Substitutions in a minibinder against NAD(P)H-quinone oxidoreductase subunit J

Target, chloroplastic NAD(P)H-quinone oxidoreductase subunit J: MQGTLSVWLAKRGLVHRSLGFDYQGIETLQIKPEDWHSIAVILYVYGYNYLRSQCAYDVAPGGLLASVYHLTRIEYGVNQAEEVCIKVFTHRSNPRIPSVFWVWKSTDFQERESYDMLGITYDSHPRLKRILMPESWIGWPLRKDYIAPNFYEIQDAY

Starting binder: QSNLFGFGGISKKEFLKRLRDLLNEVKEELEDADKDDEDYEYFKAMTKYSIKKFEKVIEFVASQDQ

Folding the sequences together gives this model.
Amino acid sequence: MQGTLSVWLAKRGLVHRSLGFDYQGIETLQIKPEDWHSIAVILYVYGYNYLRSQCAYDVAPGGLLASVYHLTRIEYGVNQAEEVCIKVFTHRSNPRIPSVFWVWKSTDFQERESYDMLGITYDSHPRLKRILMPESWIGWPLRKDYIAPNFYEIQDAY
Amino acid sequence: QSNLFGFGGISKKEFLKRLRDLLNEVKEELEDADKDDEDYEYFKAMTKYSIKKFEKVIEFVASQDQ
Repeated sequence: MQGTLSVWLAKRGLVHRSLGFDYQGIETLQIKPEDWHSIAVILYVYGYNYLRSQCAYDVAPGGLLASVYHLTRIEYGVNQAEEVCIKVFTHRSNPRIPSVFWVWKSTDFQERESYDMLGITYDSHPRLKRILMPESWIGWPLRKDYIAPNFYEIQDAY
Repeated sequence: QSNLFGFGGISKKEFLKRLRDLLNEVKEELEDADKDDEDYEYFKAMTKYSIKKFEKVIEFVASQDQ
């Protein structure tokens, strides 16, 4: 079922795909990486000025990676906030997604965590480097095809 | 029809104002950055790149008929 935001975007020629609603009734959209930055800025100006969370996950071994954004629109004088979920998928072999740090500053550490754990490069993030694993760590621990390196090999590579 | 962009009654003029305000916040972040930070040159390059992307969005919105 297509939600109100999807209809609004489609009417303006803003490329996306409706994924319907989750079990909590949150409208969910898929947006391609090449369209994400522009739509993110537009959503912010439209009133989605609060990013509740950003996270990422490995969709399936050998498949896509996903970056997921929960946005909240709060309008003055309205009793209820509107929420939307945005999913941006990328290929695991060269995973690049535009950073939205410049739109929602709260994504700073969340994009860094997604990079550190899954290897998604957030283009133009001002400090995109590991935050949980050491800088010398090899591989992306939350990918479903991850194989932990031998500790002796890691120490020798220092 | 003056609000063809359909931003809850927000005129094209007001939408552009909000876009420019956001761009100015990004420019202020660059101006206020700690130039002695070891990552300053990387931050500066990425912020300038992001400023160009915001300018492209402003051009897009400005080109809409409403």

All structures and binding outcomes described here were computed, and none was tested by experiment.

Step 1. Modeling suggested that, upon F15Y/Y49F, the binder lost affinity for the target. In the starting design, F15 in helix 1 lay against target I42 and V45, and Y49 in helix 2 against target S124. The variant could not be placed reliably. A hydroxyl may have been unwelcome beside the two aliphatic residues, or missed beside the serine. The starting design remained the parent.

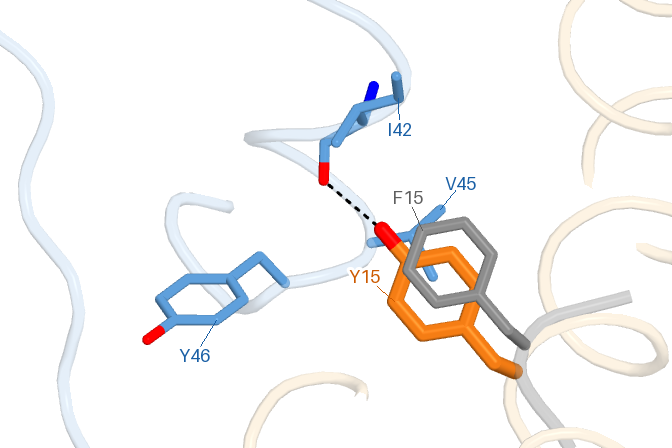
F15Y beside target I42, V45 and Y46, with the old side chain in gray, the new one in orange and target residues in blue. These views use one predicted model apiece and draw its polar contacts as dashes; some don't hold up in repeat predictions, and the text doesn't count them.

Step 2. The predicted effect of F7Y/F15L on binding was detrimental. F7, in the binder's N-terminal loop, had rested on the aromatic target residues W8 and Y46, and no dependable pose was found for the variant. Leucine kept position 15 nonpolar but may have covered target I42 and V45 less fully than a ring, although the added hydroxyl at position 7 could also have contributed.

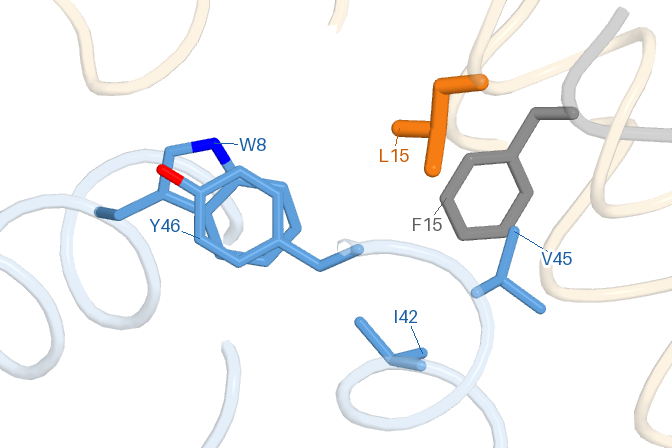
F15L with target W8, I42, V45 and Y46.

Step 3. For L19K/F54I, the computed binding verdict was unfavorable. In the parent, L19 in helix 1 contacted target V45, while F54 in helix 2 spanned target H37, V41 and W102. The variant's position on the target was uncertain. A charge next to valine and a shorter side chain at position 54 could each have disrupted nonpolar packing.

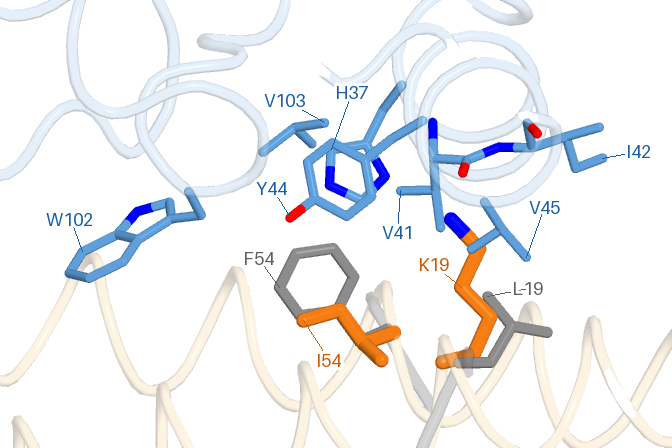
F54I and L19K, overlaid on the parent's pose, near target H37, V41, V45 and W102.

Step 4. The predicted effect of F7Y/Q66N was stronger binding, and this variant became the parent. Y7 kept the contact with target W8 but not the one F7 had made with target Y46. The binder's C-terminal residue had no persistent target contact as either glutamine or asparagine, so the contacts did not explain the gain. Because tyrosine was accommodated here, F15L became the likelier cause of the loss in step 2.

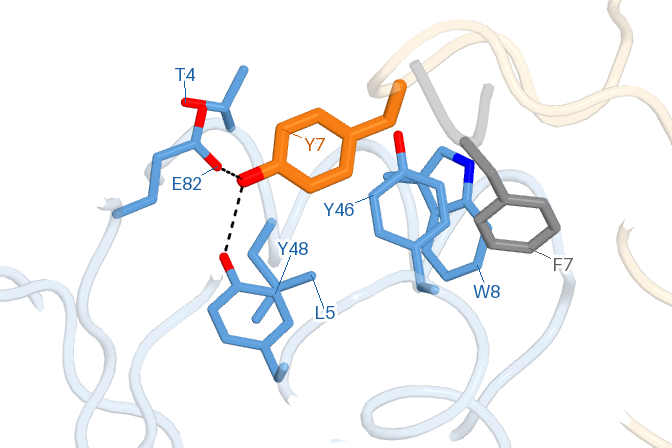
F7Y near target W8 and Y46, with the earlier binder overlaid on the new pose.

Step 5. Upon F43V/T47D, the complex was predicted to form much less readily. Both positions lie in helix 2, where F43 had contacted target W102 and P126, and T47 had also met W102. No reliable pose emerged. Valine removed an aromatic surface and aspartate brought a charge toward the tryptophan ring, so either could have spoiled packing at this site.

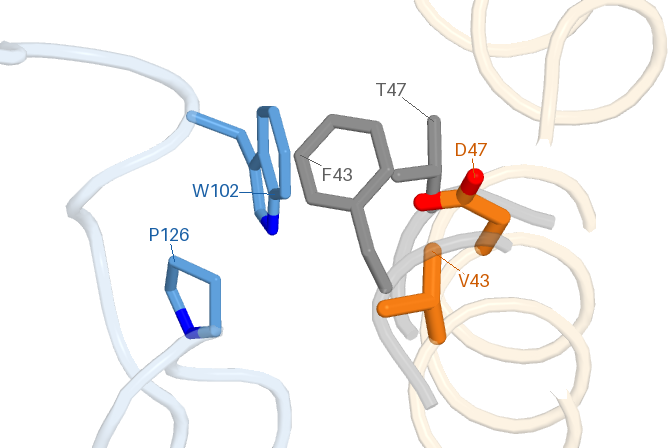
F43V and T47D with target W102 and P126.

Step 6. Relative to the parent, G8E/K53F made the modeled interaction much weaker. G8, in the N-terminal loop, had only grazed target Y46 and R73, and K53 in helix 2 had lain against target H37. The variant had no well-defined binding mode. Despite the nearby arginine, glutamate may have crowded or stiffened the loop; alternatively, a rigid ring may have fitted H37 less well than the flexible lysine.

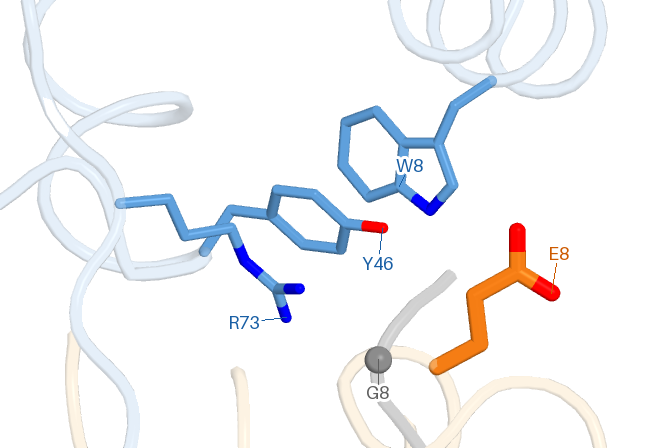
G8E with target W8, Y46 and R73.

Step 7. Modeling suggested that, upon F5Q/Q64Y, the binder lost affinity. F5, in the N-terminal loop, had brushed target W8 and R12, whereas Q5 made no lasting contact. In the C-terminal loop, Y64 settled against target R12, which Q64 had touched only lightly. Tyrosine can pack well on arginine, but this added contact did not yield a net gain, perhaps because even the marginal contacts of F5 were useful.

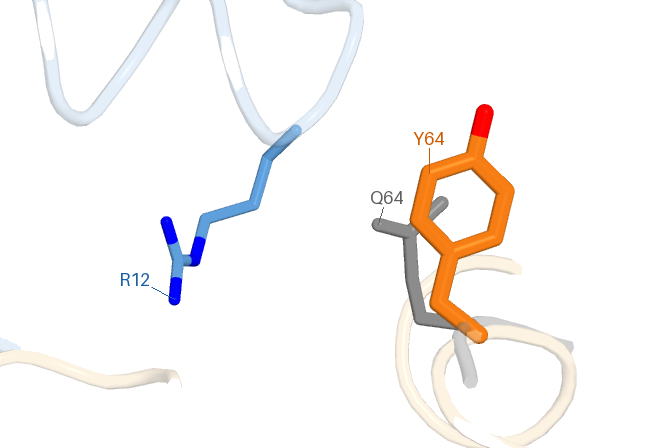
Q64Y beside target R12.

Step 8. The computed effect of G6F/F15V on binding was strongly detrimental. In the parent, G6 in the N-terminal loop made slight contact with target W8, and F15 covered target I42, V45 and Y46. The variant could not be positioned with confidence. Valine was probably too short to span those three residues, and replacing glycine with a large ring may also have distorted the loop.

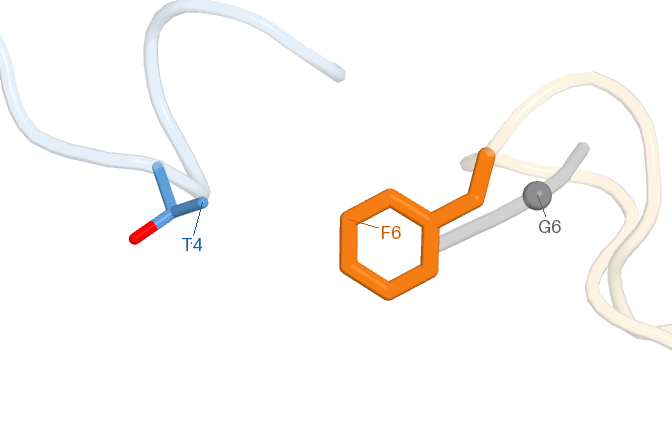
G6F, overlaid on the parent's pose, near target T4.

Step 9. For F15L/Y42N, the predicted binding verdict was strongly unfavorable. The pair removed the ring that covered target I42, V45 and Y46, along with the helix 2 ring that lay on target P126, and left no credible pose. Aromatic rings pack well against proline, a contact that small, polar asparagine would reproduce poorly. The loss agreed with step 2 on F15L, although Y42N may have added to it.

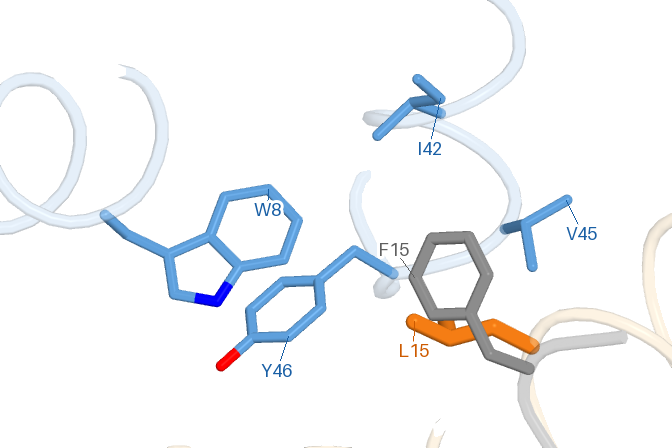
F15L, overlaid on the parent's pose, with target W8, I42, V45 and Y46.

Step 10. The expected effect of Y7R/G8I was much weaker binding. Y7 had packed against target W8, with G8 at the edge of target Y46 and R73; the variant's placement was unresolved. Arginine can stack on tryptophan, but may have been a poor replacement for a neutral ring here. Branched isoleucine could also have excluded a backbone shape available to glycine.

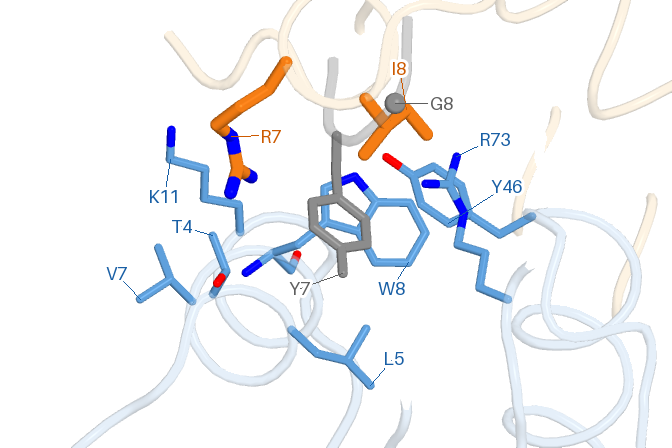
Y7R and G8I, overlaid on the parent's pose, near target W8, Y46 and R73.

Step 11. Upon F15M/F43I, the modeled complex formed far less readily. The parent's rings at these positions contacted separate target patches, F15 at I42, V45 and Y46, and F43 at W102 and P126. No trustworthy pose was obtained. Both replacements were hydrophobic, which suggested that size and flat shape mattered at one or both sites.

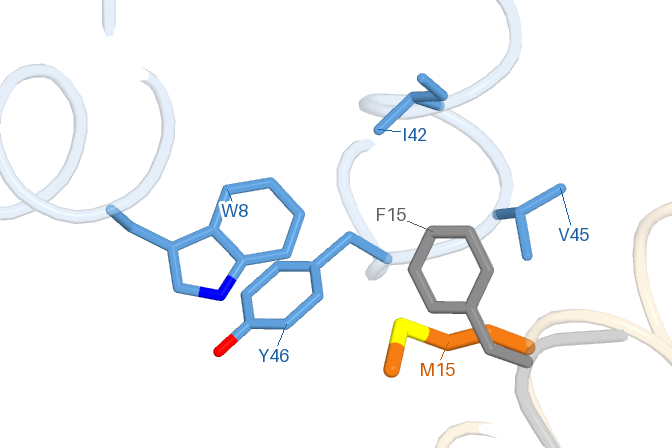
F15M, overlaid on the parent's pose, with target W8, I42, V45 and Y46.

Step 12. Relative to the parent, G8A/R18K made the predicted interaction much weaker. G8 had been in marginal contact with target Y46 and R73, and R18 in helix 1 had rested on target V45. Although both substitutions were conservative, the variant lacked a reliable pose. Every replacement of G8 had now accompanied a large loss, consistent with a loop that needed glycine, though R18K could not be excluded.

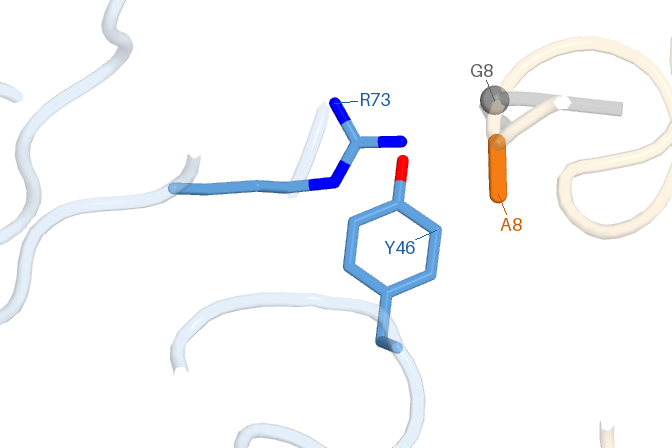
G8A with target Y46 and R73.

Step 13. Modeling suggested that, upon R18K/S50F, the binder gained substantial affinity, and the variant became the parent. K18 preserved the contact with target V45. In helix 2, S50 had packed only against target W102, whereas F50 reached H37, W102 and V103. Binder Y7 and the backbone of binder D65 gained hydrogen bonds to target R12, while binder F54 stopped packing against H37 and W102, and binder V57 against target V41. The new ring plausibly filled space that serine had left open, although its effect was not isolated. The tolerance of K18 also pointed to G8A as the liability in step 12.

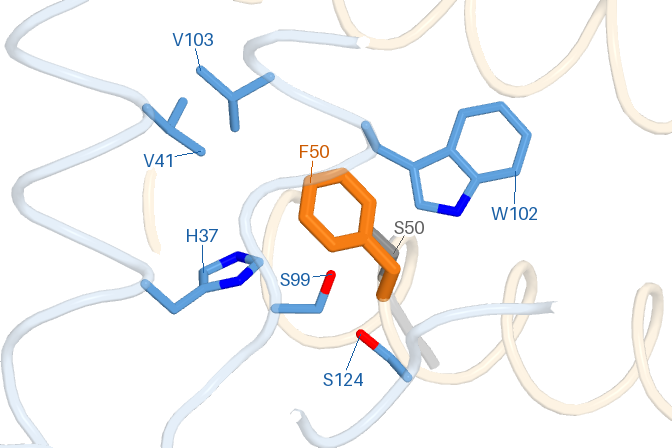
S50F among target H37, V41, W102 and V103.

Step 14. The predicted effect of L22Q/F43W on binding was severely detrimental. L22 in helix 1 had lain against target Y44, and F43 against target W102 and P126. The variant gave no dependable pose. Glutamine made a nonpolar contact polar, and tryptophan may have been too bulky. Together with steps 5 and 11, this suggested a close fit for phenylalanine at position 43, though each test included a second substitution.

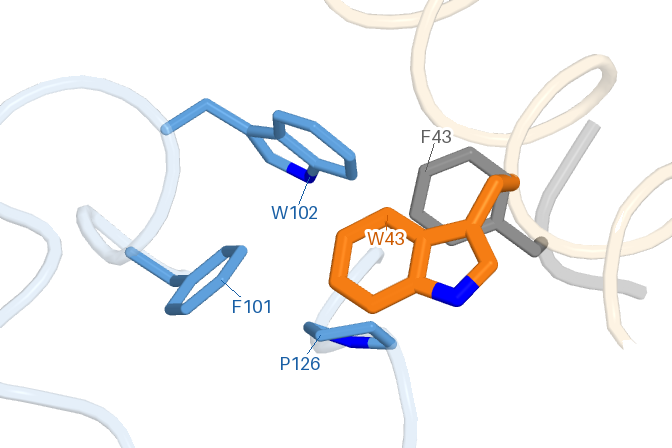
F43W with target F101, W102 and P126.

Step 15. For L19M/T47I, the computed binding verdict was favorable, and the variant became the parent. M19 kept the contact with target V45, and I47 that with target W102. Binder V26 lost its contact with W102, and the D65 backbone its hydrogen bond to target R12. With no new partners, the gain may have reflected better nonpolar packing, such as isoleucine presenting hydrocarbon in place of threonine's hydroxyl. This reading fitted the losses that accompanied charges at these positions in steps 3 and 5.

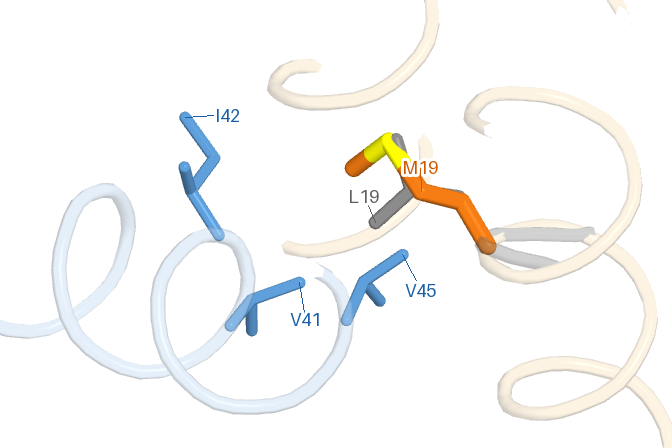
L19M with target V41, I42 and V45.

Step 16. The predicted effect of Y49K/K53H was much weaker binding. In helix 2, K49 did not maintain the contact that Y49 had made with target S124. H53 still packed against target H37 and added hydrogen bonds to H37 and S38. Binder F50 gained contact with target V41 and the D65 backbone regained its bond to target R12, while the F54 backbone lost a hydrogen bond to H37. The added bonds apparently did not compensate for losing the tyrosine contact or the lysine at position 53.

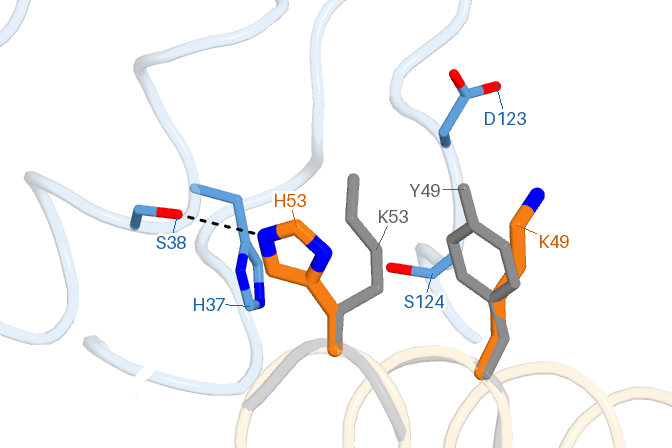
K53H and Y49K with target H37, S38, D123 and S124.

The best design was that of step 15, carrying F7Y/R18K/L19M/T47I/S50F/Q66N. It had a confidently modeled interface and was predicted to bind far better than the starting design.

Final binder: QSNLFGYGGISKKEFLKKMRDLLNEVKEELEDADKDDEDYEYFKAMIKYFIKKFEKVIEFVASQDN

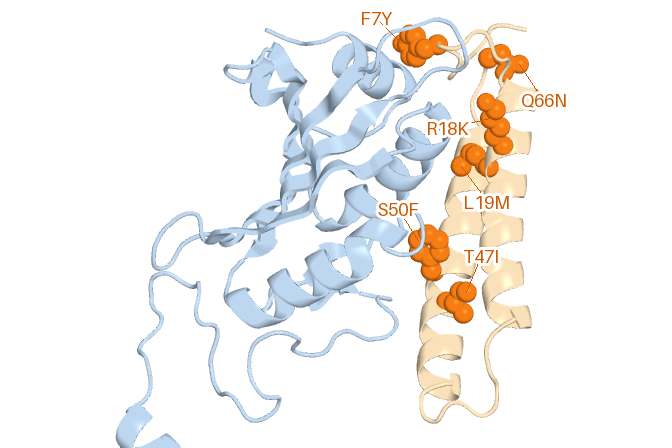
The final complex, with the target in pale blue, the binder in pale orange and the side chains that differ from the start as orange spheres.

The predictions favored a largely nonpolar, ring-rich binder surface covering two target regions. On the target helix bearing V41 to Y46, they favored phenylalanine at binder position 15, uncharged hydrophobic residues at 19 and 22, and a long side chain, lysine or arginine, at 18. Binder F54, V57 and V61 extended this surface over V41 and I42. Around target W102, they favored phenylalanine at 43 and 50 and isoleucine at 47, flanked by binder Y42 on P126, M46 on S124 and P126, Y49 on S124 and K53 on H37.

At the margins, the preferred N-terminal loop had an aromatic residue at position 7 against target W8, with glycines at 6 and 8. The final model also contained a salt bridge from binder E29 to target K105 and a hydrogen bond from binder Q64 to the backbone of target R12, neither of established importance.

The predictions disfavored replacing F15, F43 or G8, introducing charge at 19 or 47, and giving up aromatic packing for extra hydrogen bonds. Because all substitutions were made in pairs, these preferences remained inferences, best supported where several replacements at one position agreed.